# Nanobody design against a bacterial antitoxin

Target, a bacterial antitoxin: MQTFTVNEAKTQFDELIDQVQREPILITRHNSVLGVMASGQDYQAMRVFFADRLQRTLTQSAKEARSRGLTEERLKQLMADEH

Starting nanobody, numbered sequentially along its chain: QVQLQESGGGLVQPGGSLRLSCAASGSFDFIIDMGWYRQTPGNQRELVATITFIGRTKYADSLKGRFTISRENAENTVYLQMNSLKPEDTAIYYCKYRVIDSDNRLESYWGQGTQVTVSS

Co-folded model of the target and the binder:
């Protein structure tokens, strides 16, 4: 993805708008990302990407919670067998 | 720490095909794009192809559809399919990932490179 500094965005705004139609553009200052400019179409693609990423994260967290439950259950069983 | 591991290079005859892959180990905050670059002795690295996190691709003009970049959405892995290879494609191929870190800084990571040699 292309980057434009704040100064480049100010002085080359017409070029920025043209490039945004091809891909999202990062707006930076001192290598810090201040924002992202995107076409309406690419904005919708971003929404889909982040929704999918969130779903994968939730699925993994559910798997980890089940694993911890099974581990705790085995520990309880081992402690009970000390008798 | 992020580490990139390339694979799939090697020796191939002219007209042959190779598929390079680059996988990341460790954790990233956000990968904004991934790409492939190549370098011959005595020259600077040149862009081969890039792909953004939303799937937008860019290719060097000289490749004219012989190479295809793709990514695996779930695995943070980027691929380069190289077809109709020519001796002039002989180079070290490097993968590059660009990341926005937890401090909103733009960071770049490079692989160690994989050799592609095209000769009869």
């Amino acid at each position: 993805m292309q980057t434009f500094t704040v100064n480049e965005a100010k002085t080359q705004f017409d070029e920025l708008i043209d490039q945004v139609q091809r891909e999202p553009i990062l707006i930076t200052r001192h290598n810090s990302v201040l924002g992202v400019m995107a076409s309406g179409q690419d904005y919708q693609a971003m929404r889909v990407f982040f929704a999918d990423r969130l779903q994968r994260t939730l699925t993994q967290s559910a798997k980890e919670a089940r694993s911890r439950g099974l581990t705790e259950e085995r520990l309880k069983q081992l402690m009970a067998d000390e008798h | 720490q992020v580490q990139l591991q390339e694979s799939g290079g090697g020796l191939v005859q002219p007209g042959g095909s190779l598929r390079l892959s680059c996988a990341a180990s460790g954790s990233f905050d956000f990968i904004i794009d991934m790409g492939w670059y190549r370098q011959t002795p005595g020259n600077q690295r040149e862009l081969v192809a890039t792909i953004t996190f939303i799937g937008r691709t860019k290719y060097a003009d000289s490749l004219k559809g012989r190479f295809t970049i793709s990514r695996e959405n779930a695995e943070n892995t980027v691929y380069l399919q190289m077809n109709s290879l020519k001796p002039e494609d002989t180079a070290i191929y490097y993968c590059k990932y660009r990341v926005i870190d937890s401090d909103n800084r733009l960071e770049s990571y490079w692989g160690q490179g994989t050799q592609v040699t095209v000769s009869s």

All structures and binding effects described here are computed, not measured.

## Step 1: Phe53Ser

What happens when Phe53, in the binder's CDR2, becomes serine?

Prediction: The swap is expected to hurt badly, so the starting design remains the parent, the best so far. Phe53 lies against target Met1, Met46, Phe49 and Phe50, whereas the variant has no reliable bound model. Small, polar serine probably leaves this hydrophobic patch uncovered.

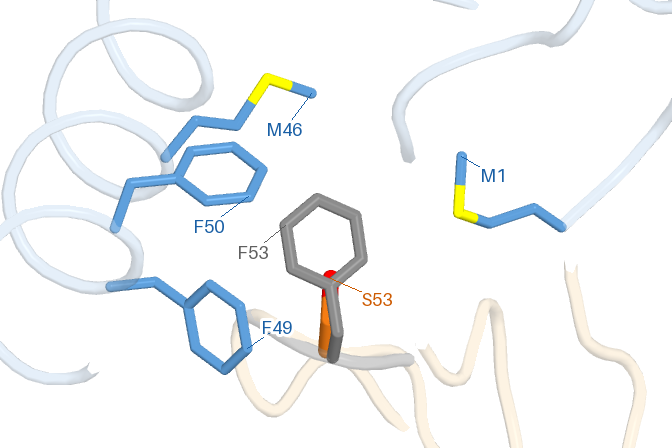
Phe53Ser laid onto the parent's pose, with the old side chain gray, the new one orange and target Met1, Met46, Phe49 and Phe50 blue. Only one of the repeated predictions is pictured each time, with dashes for its possible hydrogen bonds; the text goes by what most predictions agree on, which may be fewer bonds.

## Step 2: Leu106Tyr

How does tyrosine fare in place of CDR3's Leu106?

Prediction: The calculation strongly disfavors it, and the parent stays. Leu106 touches target Leu26 while its backbone hydrogen-bonds to Asn31. The variant cannot be placed with confidence, perhaps because the larger ring disturbs that close fit.

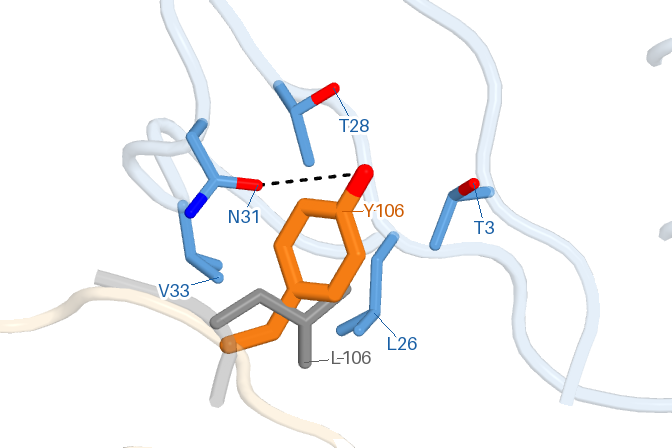
Leu106Tyr with target Thr3, Leu26, Thr28, Asn31 and Val33.

## Step 3: Phe30Gln + Arg105Leu

What follows from glutamine at CDR1 position 30 and leucine at CDR3 position 105?

Prediction: Little change is expected, and neither is kept. Position 30 trades packing against target Phe49 and Phe50 for a hydrogen bond to Arg53. Arg105 only grazes target His30 and Asn31, while leucine rests on Ser32. With a few new contacts elsewhere, gains may offset losses.

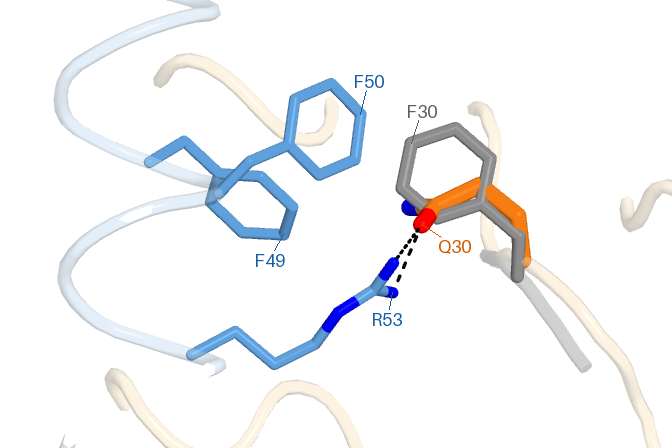
Phe30Gln with target Phe49, Phe50 and Arg53.

## Step 4: Ile32Arg + Phe53Tyr

How do arginine at CDR1 position 32 and tyrosine at 53 do together?

Prediction: The pair is expected to hurt greatly and is dropped. Ile32 normally meets target Leu26, and Phe53 the hydrophobic patch, but no dependable complex emerges here. Both swaps bring polar groups to nonpolar surfaces, so either could be responsible.

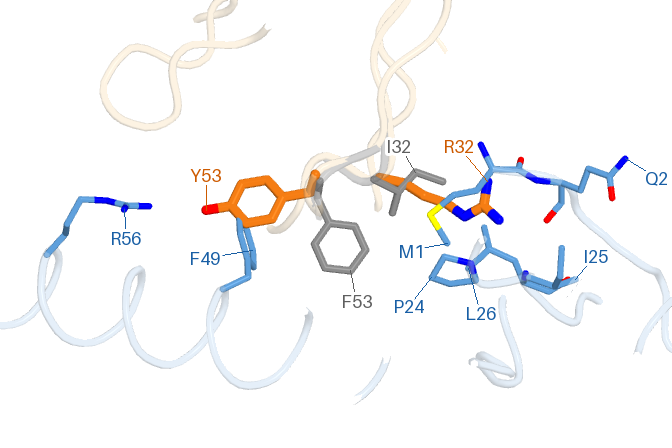
Ile32Arg + Phe53Tyr laid onto the parent's pose, near target Met1, Pro24, Leu26 and Phe49.

## Step 5: Phe30Leu

What does leucine do at binder position 30?

Prediction: It is favored by the calculation, and this variant becomes the parent. Like phenylalanine, leucine sits against target Phe49 and Phe50, so the contacts do not explain the gain. A smaller, more flexible hydrophobic group may settle between the rings more easily.

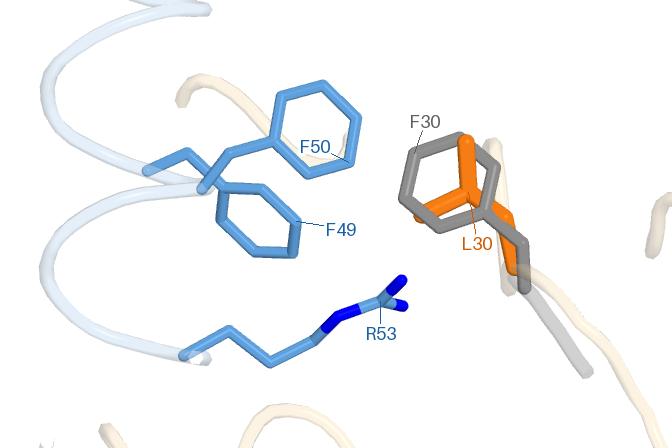
Phe30Leu with target Phe49, Phe50 and Arg53.

## Step 6: Leu30Phe + Asn104Ala

What if phenylalanine returns to position 30 while CDR3's Asn104 becomes alanine?

Prediction: The combination is expected to hurt, so Leu30 and Asn104 stay. Phe30 touches the same two target rings, but step 5 suggests that this reversal has a cost. Ala104 keeps the backbone hydrogen bond with target Val33 while losing asparagine's additional hydrogen bond and packing there; its share of the decline is unknown.

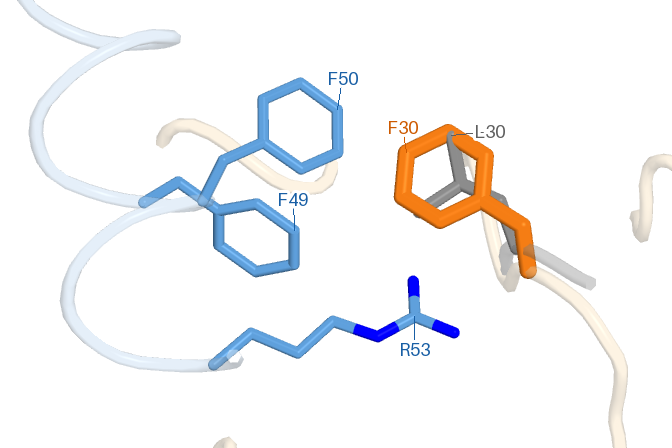
Leu30Phe with target Phe49, Phe50 and Arg53.

## Step 7: Ile100His

What is the effect of histidine in place of CDR3's Ile100?

Prediction: The calculation disfavors the swap, leaving the parent unchanged. Both residues contact target Val33, and binder Leu106 now reaches it too, so no lost contact accounts for the result. A polar ring may simply suit valine less well than an aliphatic side chain does.

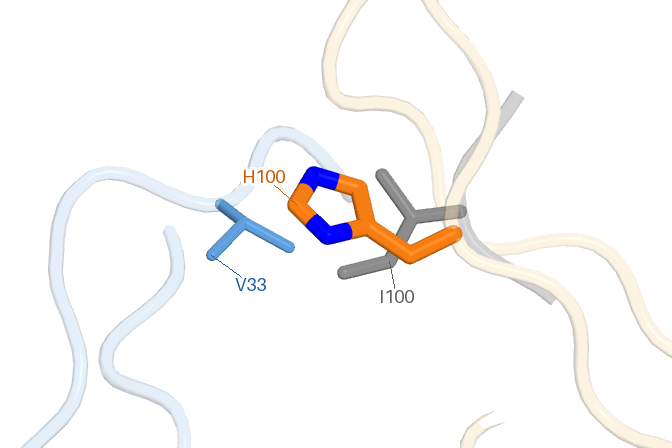
Ile100His with target Val33.

## Step 8: Phe53Ile

How does isoleucine perform at binder position 53?

Prediction: It is expected to hurt severely, and Phe53 stays. Phenylalanine's packing against target Met1, Met46, Phe49 and Phe50 gives way to an uncertain binding arrangement. Hydrophobicity alone seems insufficient, since a short, branched side chain probably cannot span what the flat ring covers.

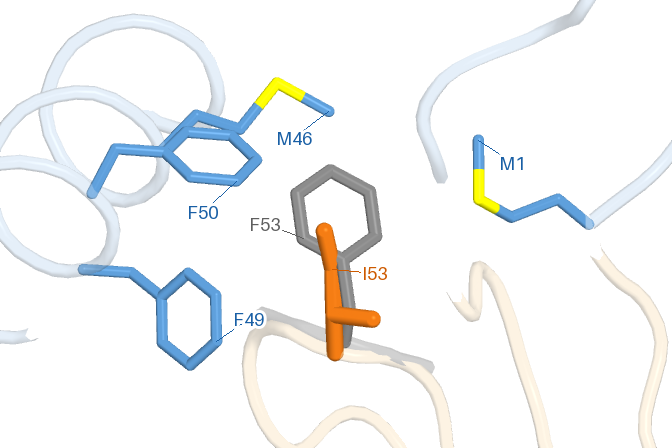
Phe53Ile with target Met1, Met46, Phe49 and Phe50.

## Step 9: Arg98Gln + Ser108Glu

What comes of these two swaps in CDR3?

Prediction: Together they are expected to help, and both enter the parent. Gln98 preserves arginine's hydrogen bond to the backbone of target Met1, while position 108 makes no lasting contact either way. Binder Ile32 and Asp33 gain packing against Met1, and Asp29 forms a salt bridge with target Arg53. Less positive charge near the target's amino terminus could be useful, but neither swap is tested alone.

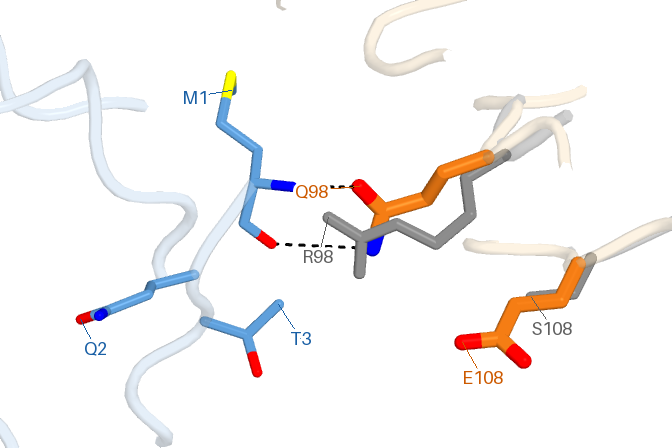
Arg98Gln + Ser108Glu with target Met1, Gln2 and Thr3.

## Step 10: Ile32Pro

What does proline do at position 32 of CDR1?

Prediction: The calculation favors it, and it is carried forward. Ile32 touches target Met1 and Leu26, proline only Met1, and binder Asp29 loses its salt bridge. However, framework Asn73 and Ala74 now meet target Phe49 and Arg56 respectively, and binder Leu106 gains Val33. Proline restricts the backbone and may hold the loop in a shape that seats the whole binder better.

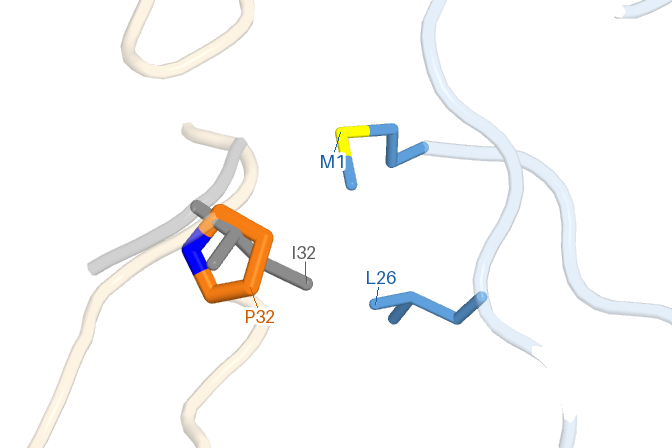
Ile32Pro with target Met1 and Leu26.

## Step 11: Phe53Leu + Lys58Arg

How does CDR2 respond to leucine at 53 and arginine at 58?

Prediction: This pair is disfavored by the calculation and set aside. Leu53 retains only target Phe49, losing Met1, Met46 and Phe50. Where Lys58 brushes target Glu23, arginine forms a salt bridge with it and touches Gln2; binder Asp29 also regains its salt bridge. The lost packing plausibly outweighs these gains, though the swaps are not separated.

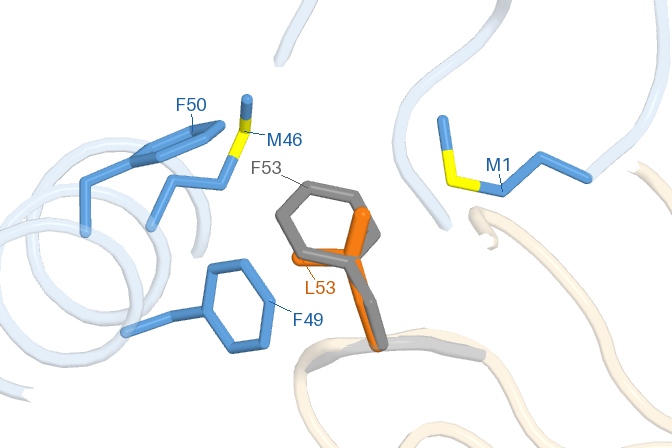
Phe53Leu with target Met1, Met46, Phe49 and Phe50.

## Step 12: Asn104Met

What happens with methionine at CDR3 position 104?

Prediction: The expected effect is about neutral, so the parent keeps asparagine. Both residues make a backbone hydrogen bond with target Val33, and methionine adds packing against it. This position seems to work mainly through its main chain.

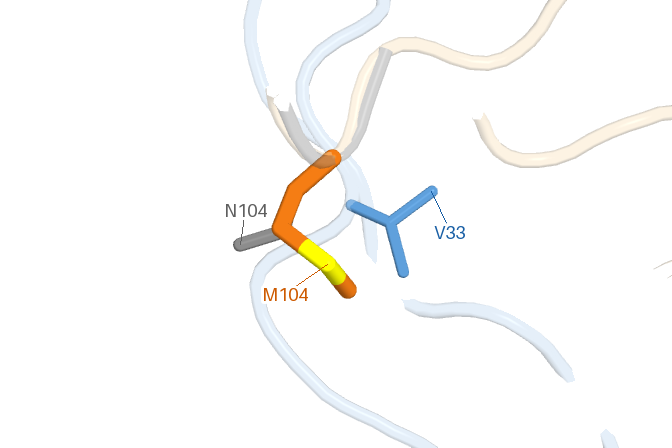
Asn104Met with target Val33.

## Step 13: Ile54Thr + Arg56Leu

What results from threonine at 54 and leucine at 56, both in CDR2?

Prediction: The swaps are expected to hurt sharply and are discarded. Ile54 nestles among target Pro24, Asp42, Ala45 and Met46. Binder Arg56 lies against target Arg22, hydrogen-bonds to its backbone and forms a salt bridge with Asp42. The variant's placement is unreliable. Threonine offers less nonpolar surface and leucine cannot make those polar bonds, so either loss could matter.

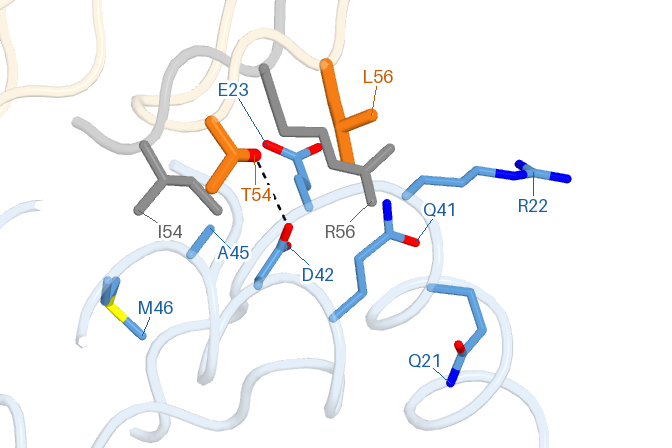
Ile54Thr + Arg56Leu with target Arg22, Asp42, Ala45 and Met46.

## Step 14: Leu106Asn

How does asparagine fare at CDR3 position 106?

Prediction: It is heavily disfavored by the calculation, and leucine stays. Leu106 covers target Leu26 and Val33 alongside its backbone bonds to Asn31, while the variant yields no trustworthy complex. Asparagine is similar in size but polar; together with step 2, this suggests that the site needs a compact, nonpolar group.

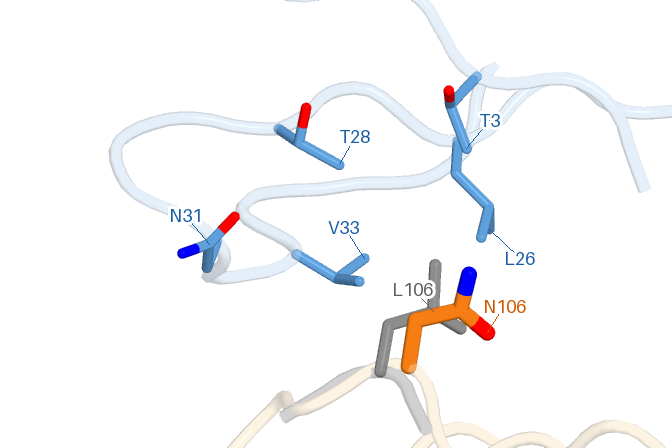
Leu106Asn with target Thr3, Leu26, Thr28, Asn31 and Val33.

## Step 15: Phe53Tyr

What does tyrosine at binder position 53 do on its own?

Prediction: It is expected to hurt greatly, so the parent stands. The ring still meets target Met1, Met46, Phe49 and Phe50, and binder Ile100 gains Leu26. Yet binder Leu30 loses both target phenylalanines, and Pro32 loses Met1. The added hydroxyl may be hard to accommodate, displacing CDR1. This swap could also account for step 4.

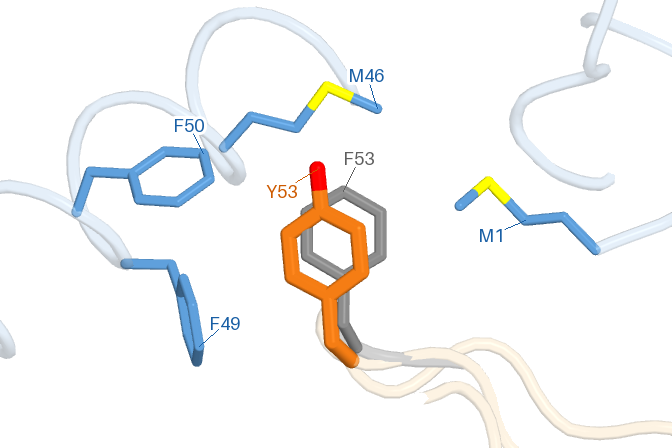
Phe53Tyr with target Met1, Met46, Phe49 and Phe50.

## Step 16: Leu30Arg

What follows when CDR1's Leu30 becomes arginine?

Prediction: The calculation strongly disfavors it, and Leu30 is retained. Arg30 has no stable target contact, and binder Ile31 takes over Phe49 and Phe50 while also touching Arg53. Binder Asp29 loses its hydrogen bond to target Arg53, and Pro32 and Asp33 lose interactions with Met1. A positive charge beside the target's arginine may force the loop to rearrange.

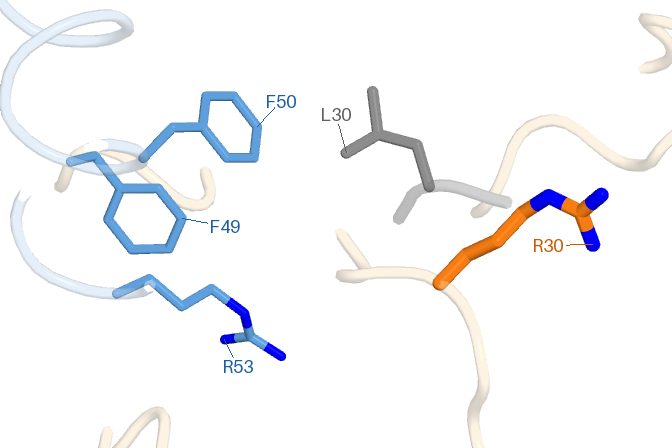
Leu30Arg with target Phe49, Phe50 and Arg53.

## The resulting design and what the target wants

The best design comes from step 10 and carries Phe30Leu + Ile32Pro + Arg98Gln + Ser108Glu. It is expected to bind far better than the start, with a confidently modelled interface.

Final sequence: QVQLQESGGGLVQPGGSLRLSCAASGSFDLIPDMGWYRQTPGNQRELVATITFIGRTKYADSLKGRFTISRENAENTVYLQMNSLKPEDTAIYYCKYQVIDSDNRLEEYWGQGTQVTVSS

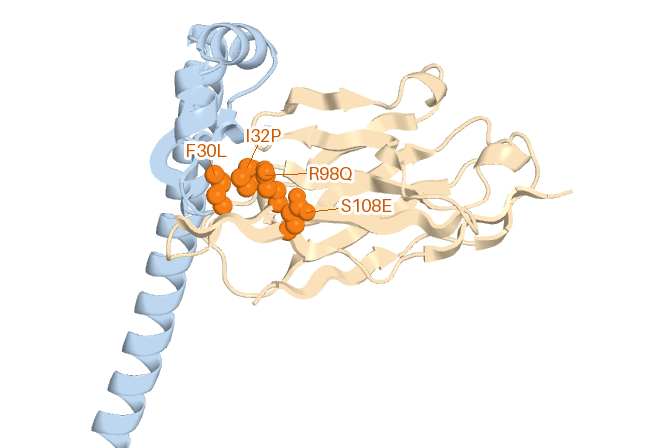
The final complex, with the target pale blue, the binder pale orange and side chains that differ from the start as orange spheres.

The predictions favor hydrophobic side chains of closely matched shape. Binder position 53 needs phenylalanine against target Met1, Met46, Phe49 and Phe50, with leucine at 30 sharing the two rings and proline at 32 beside Met1. In CDR3, they favor leucine at 106 over target Leu26 and Val33, and isoleucine at 100 against Val33.

Polar contacts complete the modelled interface. Binder Asp33 and Gln98 hydrogen-bond to the backbone of target Met1, while positions 104 and 106 pair through their backbones with Val33 and Asn31. Gln98 and Glu108 are supported only as a pair, as are Ile54 and the binder's Arg56, which both reach target Asp42.

The calculations argue against shrinking the side chain at 53 or adding a hydroxyl to it, against positive charge at 30, and against polar or bulky replacements at 100 and 106.